The target is 3-oxoacyl-[acyl-carrier-protein] synthase (KASIII) from the Bacteroidota/Chlorobiota group.

Target sequence: MKKRAVITGVHGWVPEYVLDNKELETMVDTNDEWITSRTGIKERRILKGENQGTSVIGTAAVKGLLEKTNTNPEDIDLIICATVTPDMLFPATANIIADNVGAKNSYSFDISAACSGFLYALTIGSKFIETGAHKKVIIIGADKMSSIVNYQDRSTCIIFGDGGGAVLLEATEEDLGIMDSMLHTDGSGANYLRIEAGGSKKPATIDSVTAREHYVFQEGSTVFKFAVTNMADVSAQIMKKTI

Starting minibinder: GYRYFVEEDPERNKVSIIVRDDDDEPVMEKTMFLEQSSALAFGGFHTYALLIRRDGKYYVLLEVNQEAVLIEVKLR

The predicted pose of the binder on its target:
């Protein structure tokens, strides 16, 4: 009687090129021991080549998912791509991925909710399943963060890499699967984590490119306090609400 | 209910999220690097959790620095 959405398959994909901490030492004033002690990160993957956007990552993740689950792409009702690095302003990266994988009967769109976009997409897809509107939904989280990282800025280039994953959502009548979700958004933090230029507020110009304004800017201490506190709070609240 | 705690270990550049039950028993814990956590609120401070049930267990799904992290909730 009550339908729930269950994840029936997962598949991740990362590009082959490895940018390790040793290579980063040749690019910025840093070292392997410093990076590892502060982040736990020893390497990140980079999607190389001309005209290689996030759709390459998402397509690879979805193809692997469909193969692993033995799923006919024509059976997919909906594809949602969570990304902050779409191939283009339009068409949606999800549209490109859907075409690449042969999901002829699907519709698709992108969402942008920064680092939480994949979880937003999971929730959206789960609601379509729960209402009985859809039988099979693919949720993609994929980014080519290297396209918006300033490799002269060690505070960001040590953290971000390229990659993604896809999940398959299906319906169940069992009391399992995605049980609930809880979200918190605070737009007042935009001054501490943003990309200055490239949107409609500040379109690209020779000056903005020269000034390196098309890359992630982050002011770490404020972002950290907000994120950690809110992550702990929503975790406790969702348990209290549901369990 | 459930109460949350945030515990910092600045000497090791780490932070832990802990959720405890009414008996003060830890039911969820995740440790992360301070620098890793700085990307969680990218573009406007979004924080989101999903609760998943599978094989008789509960899990909290979080997104930490471009990765989906599944954390088992330890219940008795």
């Amino acid at each position: 009687m009550k339908k729930r959405a269950v994840i029936t398959g997962v598949h991740g994909w990362v590009p082959e090129y490895v940018l390790d901490n040793k290579e980063l030492e040749t690019m910025v004033d840093t070292n392997d021991e410093w990076i590892t002690s502060r982040t736990g990160i020893k390497e990140r993957r980079i999607l190389k080549g001309e005209n290689q956007g996030t759709s390459v990552i998402g397509t690879a993740a979805v193809k692997g998912l469909l193969e692993k689950t033995n799923t006919n792409p024509e059976d997919i009702d909906l594809i949602i791509c969570a990304t902050v690095t779409p191939d283009m302003l339009f068409p949606a990266t999800a549209n490109i991925i859907a075409d690449n994988v042969g999901a002829k009967n699907s519709y698709s769109f992108d969402i942008s909710a920064a680092c939480s976009g994949f979880l937003y997409a999971l929730t959206i897809g789960s609601k379509f399943i729960e209402t009985g509107a859809h039988k099979k939904v693919i949720i993609i989280g994929a980014d080519k963060m290297s396209s918006i990282v300033n490799y002269q800025d060690r505070s960001t280039c040590i953290i971000f890499g390229d990659g993604g994953g896809a999940v398959l959502l299906e319906a169940t009548e069992e009391d399992l699967g995605i049980m609930d979700s809880m979200l918190h958004t605070d737009g007042s933090g935009a001054n501490y984590l943003r990309i200055e230029a490239g949107g409609s507020k500040k379109p690209a110009t020779i000056d903005s490119v020269t000034a390196r304004e098309h890359y992630v800017f982050q002011e770490g201490s404020t972002v950290f306090k907000f994120a950690v506190t809110n992550m702990a709070d929503v975790s406790a609240q969702i348990m209290k609400k549901t369990i | 209910g459930y109460r949350y705690f945030v515990e910092e270990d600045p000497e090791r550049n780490k932070v832990s999220i802990i959720v405890r039950d009414d008996d003060d028993e830890p039911v969820m814990e995740k440790t992360m690097f301070l620098e890793q956590s700085s990307a969680l609120a990218f573009g406007g401070f979004h924080t989101y959790a999903l609760l998943i049930r599978r094989d008789g267990k509960y899990y909290v799904l979080l997104e930490v620095n471009q990765e989906a992290v599944l954390i088992e909730v330890k219940l008795r």

All structures here, and all verdicts on whether a substitution changes binding, are computed rather than measured.

## Mutant 1: Leu34→Arg

Leu34→Arg, in the binder's helix, is predicted to enhance affinity. Leucine and arginine both lie against the target's Phe224, but arginine adds a charged tip that is comfortable in water. Elsewhere, binder Gln36 gains a hydrogen bond to the backbone of target Thr39, while binder His46 and Tyr48 lose hydrogen bonds. These mixed changes offer no clear explanation for the gain. The mutant becomes the baseline, the design on which further substitutions are made.

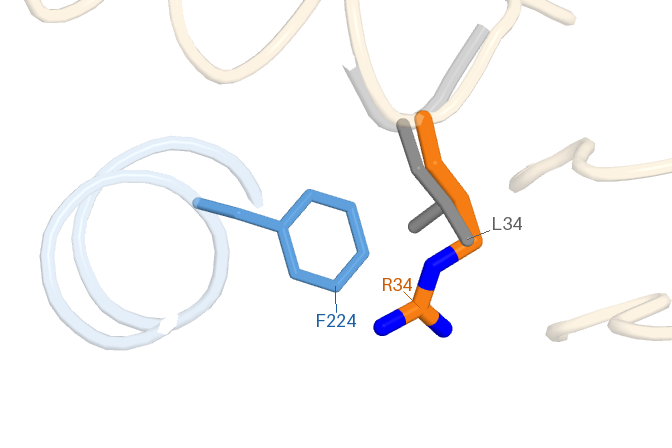
Leu34→Arg beside target Phe224, with the old side chain in gray, the new one in orange and the target in blue. In every panel, a dashed line is a polar contact in that particular model; only those that persist from model to model count as bonds in the text.

## Mutant 2: Phe45→Ser

The Phe45→Ser mutant is expected to bind about as tightly as the baseline. In the binder's fourth strand, the phenylalanine ring reaches target Tyr192, Val223 and Phe226. Serine gives up those contacts but keeps the main-chain pairing with target Asp186 and adds hydrogen bonds to the target backbone at Asp186 and Gly189. The polar contacts may make up for the missing ring. Phe45 stays.

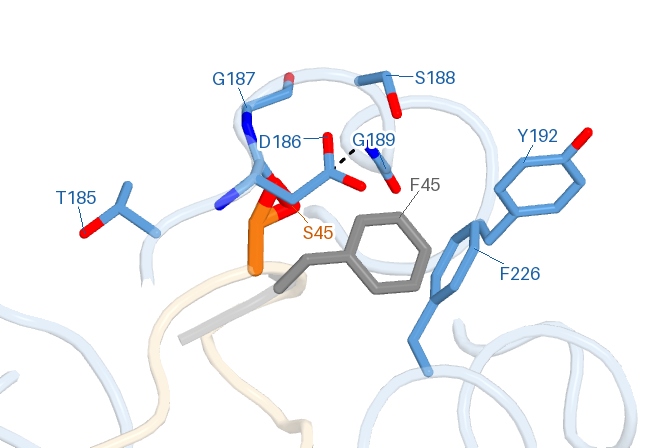
Phe45→Ser with target residues including Asp186, Gly189, Tyr192 and Phe226.

## Mutant 3: Phe33→Asn and Ala49→Trp

Together, Phe33→Asn and Ala49→Trp make predicted binding far worse. In the baseline, binder Phe33 in the third strand covers target Arg38, Thr39 and Gly40, while binder Ala49 in the fourth pairs with the backbone of target Met182 and nestles against Val234 and Ile238. The mutant cannot be placed reliably on the target. Tryptophan may be too large for alanine's niche, though losing the ring at position 33 could also matter. Neither substitution is kept.

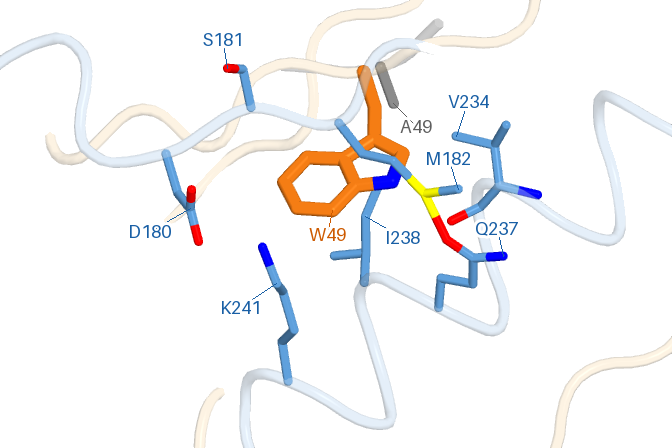
Ala49→Trp with target residues including Met182, Val234 and Ile238.

## Mutant 4: Glu35→Tyr

Relative to the baseline, Glu35→Tyr greatly weakens the modelled association. This glutamate in the binder's helix rests against target Arg38 and Thr39, where a negative charge suits the nearby arginine. A bulky, neutral ring could spoil both the fit and the charge match, but there is no dependable model of the mutant complex to check. Glu35 stays.

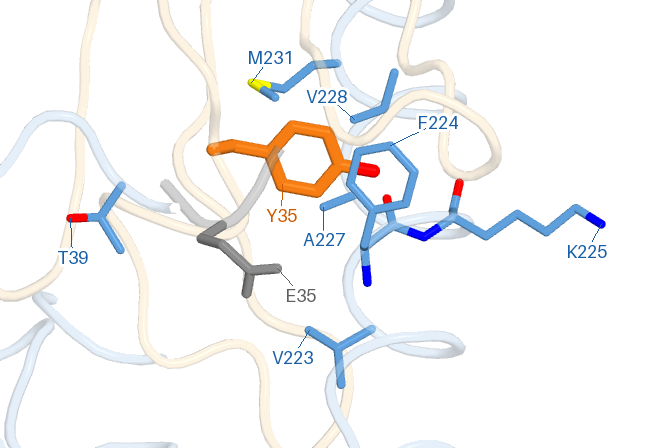
Glu35→Tyr, laid onto the baseline's pose, with target residues including Thr39, Phe224 and Met231.

## Mutant 5: Leu40→Ile

With Leu40→Ile, predicted binding holds steady. Either side chain reaches from the binder's helix to target Met231, and only a few nonpolar contacts shift elsewhere. The two residues are equal in size and differ in where they branch, a distinction this site appears to tolerate. The baseline is unchanged.

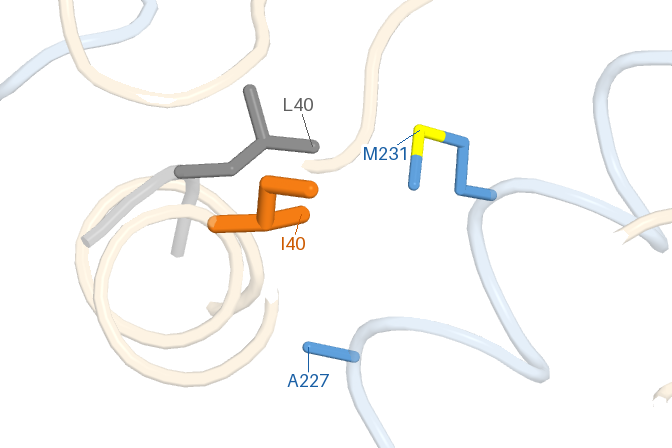
Leu40→Ile beside target Ala227 and Met231.

## Mutant 6: Ala68→Tyr

Ala68→Tyr is predicted to lower affinity. Alanine, in the binder's sixth strand, touches target Phe118. Tyrosine keeps that contact, reaches target Leu119 and forms a hydrogen bond to the backbone of Cys115. Meanwhile, binder Val19, His46 and Leu50 lose touch with target Ser235, Ala114 and Ile178, respectively. Making room for the ring may cost more across the interface than it earns locally. Ala68 stays.

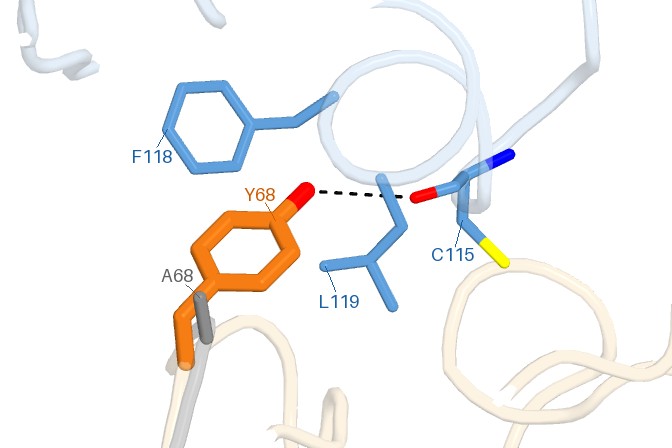
Ala68→Tyr with target Cys115, Phe118 and Leu119.

## Mutant 7: Arg3→Phe and Ala49→Tyr

The mutant carrying Arg3→Phe and Ala49→Tyr is expected to bind far less tightly than the baseline. Binder Arg3, in the first strand, only grazes target Ala236, whereas Ala49 sits against target Val234 and Ile238. No trustworthy bound arrangement emerges for the mutant. As in mutant 3, a large ring at position 49 suggests crowding, although the accompanying substitution could contribute in either case. Both changes are dropped.

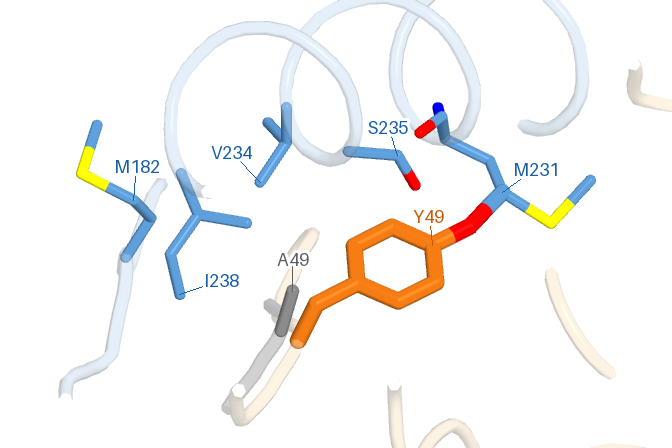
Ala49→Tyr with target residues including Met182, Val234 and Ile238.

## Mutant 8: Arg53→Glu

Arg53→Glu makes computed binding much worse. From the binder's fourth strand, arginine forms a salt bridge with target Asp175, contacts Leu176 and Met179, and pairs with the backbone of Gly177. Glutamate would put a negative charge near that aspartate, plausibly turning attraction into repulsion, though the mutant's placement is too uncertain to show it. Arg53 stays.

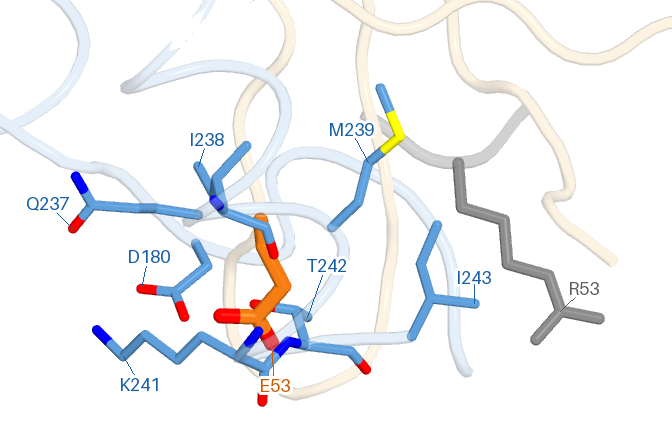
Arg53→Glu, laid onto the baseline's pose, with target residues including Asp180, Ile238 and Thr242.

## Mutant 9: Gln36→Ser and Ala68→Trp

Compared with the baseline, Gln36→Ser plus Ala68→Trp sharply weakens the predicted association. Gln36, in the binder's helix, forms a hydrogen bond to the backbone of target Thr39, which a shorter serine might not reach. Tryptophan brings considerable bulk next to target Phe118, where tyrosine alone is already unfavorable. Either change could contribute, and the mutant yields no reliable complex to inspect. Neither is carried forward.

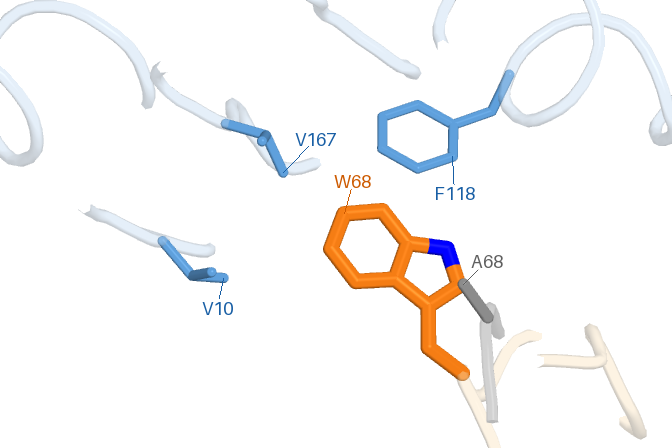
Ala68→Trp with target Val10, Phe118 and Val167.

## Mutant 10: Tyr4→Pro

With Tyr4→Pro, modelled binding improves. Tyrosine, in the binder's first strand, lies along a target helix at Thr229, Ala232 and Asp233. Proline keeps the latter two and trades Thr229 for Ala236. Binder Glu8 also comes into contact with target Phe224, and binder Val27 with target Met239. Proline often disrupts strands, but here its compact ring may let the sheet settle more snugly against the helix. This mutant becomes the baseline.

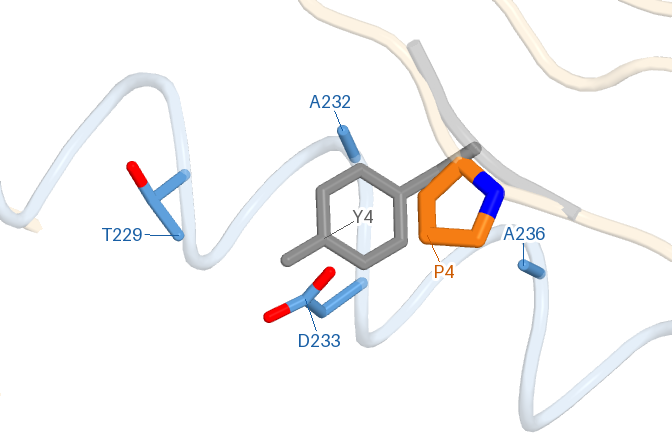
Tyr4→Pro with target Thr229, Ala232, Asp233 and Ala236.

## Mutant 11: Val19→Met

Val19→Met is predicted to lower affinity substantially. In the binder's second strand, methionine meets the same target residues as valine: Ser235, Ala236 and Met239. Its binder neighbors lose out, however, as Tyr2, Val27 and Met28 each give up a contact with that patch. The longer side chain may prop the surfaces apart, and it also lacks the branching that suits valine to a strand. Val19 stays.

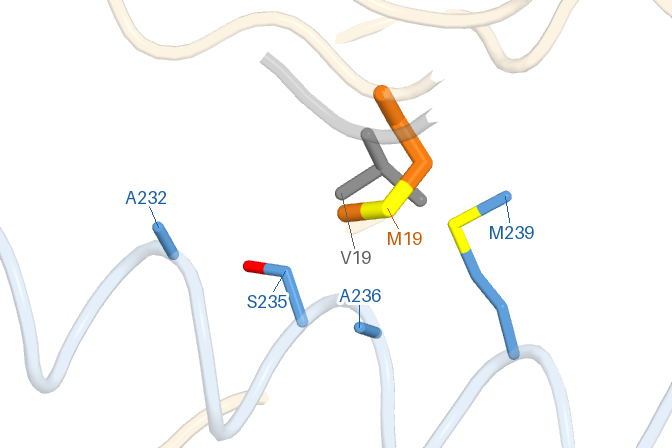
Val19→Met with target Ala232, Ser235, Ala236 and Met239.

## Mutant 12: Gly43→Phe

The Gly43→Phe mutant is expected to bind about as well as the baseline. This glycine sits in a binder loop and just brushes target Leu193 and Phe226. Phenylalanine finds no lasting partner on the target, which may be why so much added hydrophobic surface brings no benefit. The baseline keeps Gly43.

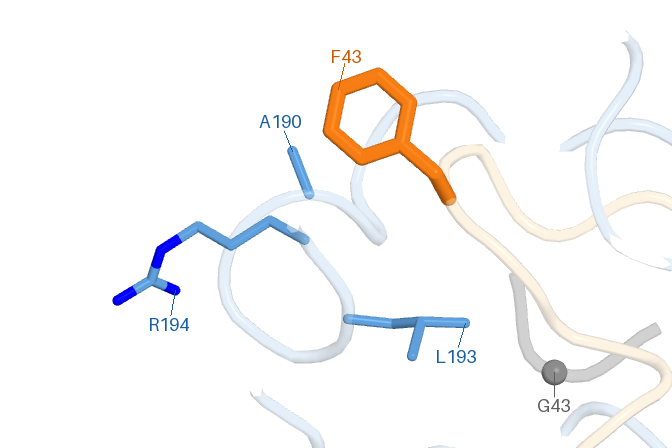
Gly43→Phe, with the old binder laid onto the new pose, near target Ala190, Leu193 and Arg194.

## Mutant 13: Ala41→Ser

Ala41→Ser makes no appreciable difference to predicted binding. In the baseline, this alanine in the binder's helix has no consistent contact with the target, and serine only skims target Leu193. The added hydroxyl seems to have little to engage, and the substitution is not kept.

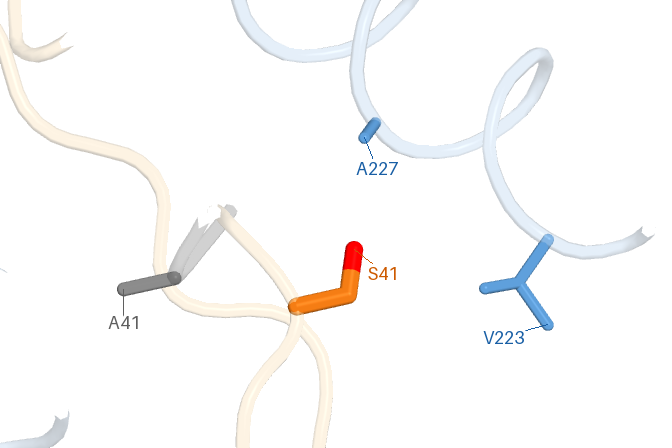
Ala41→Ser, with the old binder laid onto the new pose, near target Val223 and Ala227.

## Mutant 14: Leu40→Ser and Tyr48→Ser

Relative to the baseline, Leu40→Ser with Tyr48→Ser strengthens the computed association. In the binder's helix, Ser40 still touches target Met231. In the fourth strand, Ser48 retains tyrosine's contacts with target Leu119 and Tyr120 but no longer reaches Leu183. Nearby, binder His46 exchanges a hydrogen bond to target Tyr120 for one from its own backbone to target Ser116.

Smaller side chains may let the binder seat more comfortably, but neither substitution is tested alone, so the credit belongs to the pair. Both join the baseline.

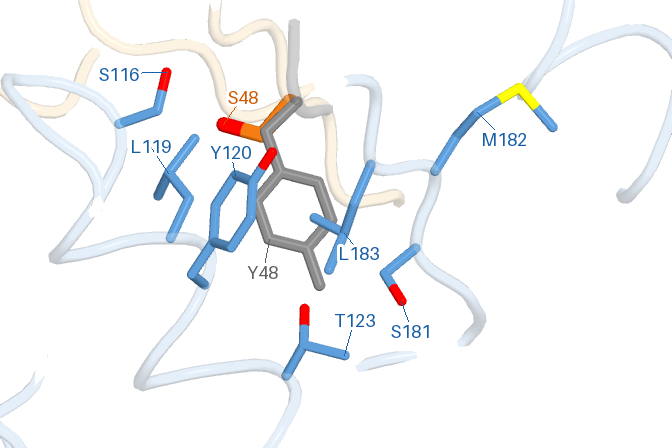
Tyr48→Ser with target residues including Ser116, Leu119, Tyr120 and Leu183.

## Mutant 15: Phe45→Ile

With Phe45→Ile, predicted binding stays about level. Isoleucine preserves the main-chain pairing with target Asp186 and the contact with Gly189, but lets go of target Tyr192, Thr222, Val223 and Phe226. Binder Thr47 gains a hydrogen bond to target Asn230. Since serine is also tolerated here, the shared backbone pairing probably matters more than the aromatic ring. Phe45 stays.

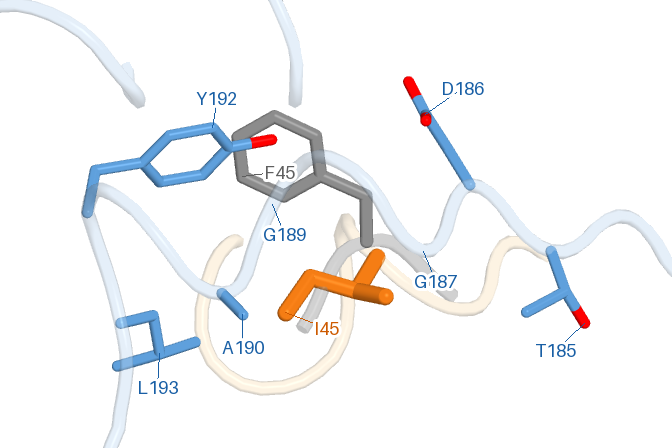
Phe45→Ile with target residues including Asp186, Gly189 and Tyr192.

## Mutant 16: Ser38→Leu and Phe42→Asp

The combination of Ser38→Leu and Phe42→Asp is predicted to reduce affinity severely. Ser38, in the binder's helix, makes only glancing contacts. Phe42, in the following loop, pairs with the backbone of target Cys115 and sits among target Met145, Ile148, Phe160, Leu193 and Val216. Neither replacement stays in contact with the target, and the binder shifts position. A charged aspartate is a poor match for that hydrophobic pocket and is the likelier cause, though leucine may contribute. Neither is kept.

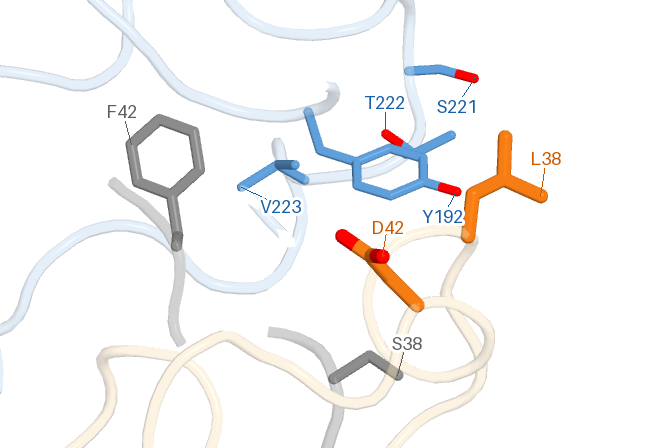
Phe42→Asp and Ser38→Leu, with the old binder laid onto the new pose, near target Tyr192, Ser221, Thr222 and Val223.

## What the predictions favor

The best design is mutant 14, which carries Tyr4→Pro, Leu34→Arg, Leu40→Ser and Tyr48→Ser. It is predicted to bind far better than the starting design, and its interface is modelled with confidence.

Final sequence: GYRPFVEEDPERNKVSIIVRDDDDEPVMEKTMFREQSSASAFGGFHTSALLIRRDGKYYVLLEVNQEAVLIEVKLR

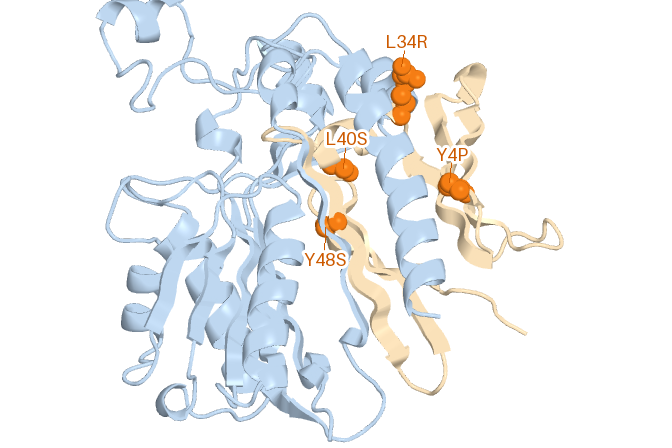
The final complex, with the target in pale blue, the binder in pale orange and the side chains that differ from the start as orange spheres.

The predictions favor a binder whose fourth strand pairs with the target's backbone from Gly177 to Asp186, using binder positions 45, 47, 49, 51 and 53. Position 45 accepts phenylalanine, isoleucine or serine. Position 49 appears best kept small, and position 53 positively charged to meet target Asp175.

Hydrophobic contacts flank that pairing. Binder Phe42 fills the pocket around target Phe160, while binder Val15, Ile17 and Val19 line the target helix from Phe224 to Met239. Compact residues are favored at several binder positions: proline at 4, valine at 19, alanine at 68, and serines at 40 and 48 as a pair. In the binder's helix, the models prefer arginine to leucine at 34, and glutamate to tyrosine at 35, beside target Arg38.

The predictions argue most directly against methionine at binder position 19, tyrosine at 35 or 68, and a reversed charge at 53. Less certainly, because the evidence comes from paired substitutions, they also discourage large rings at 49 and a negative charge at 42.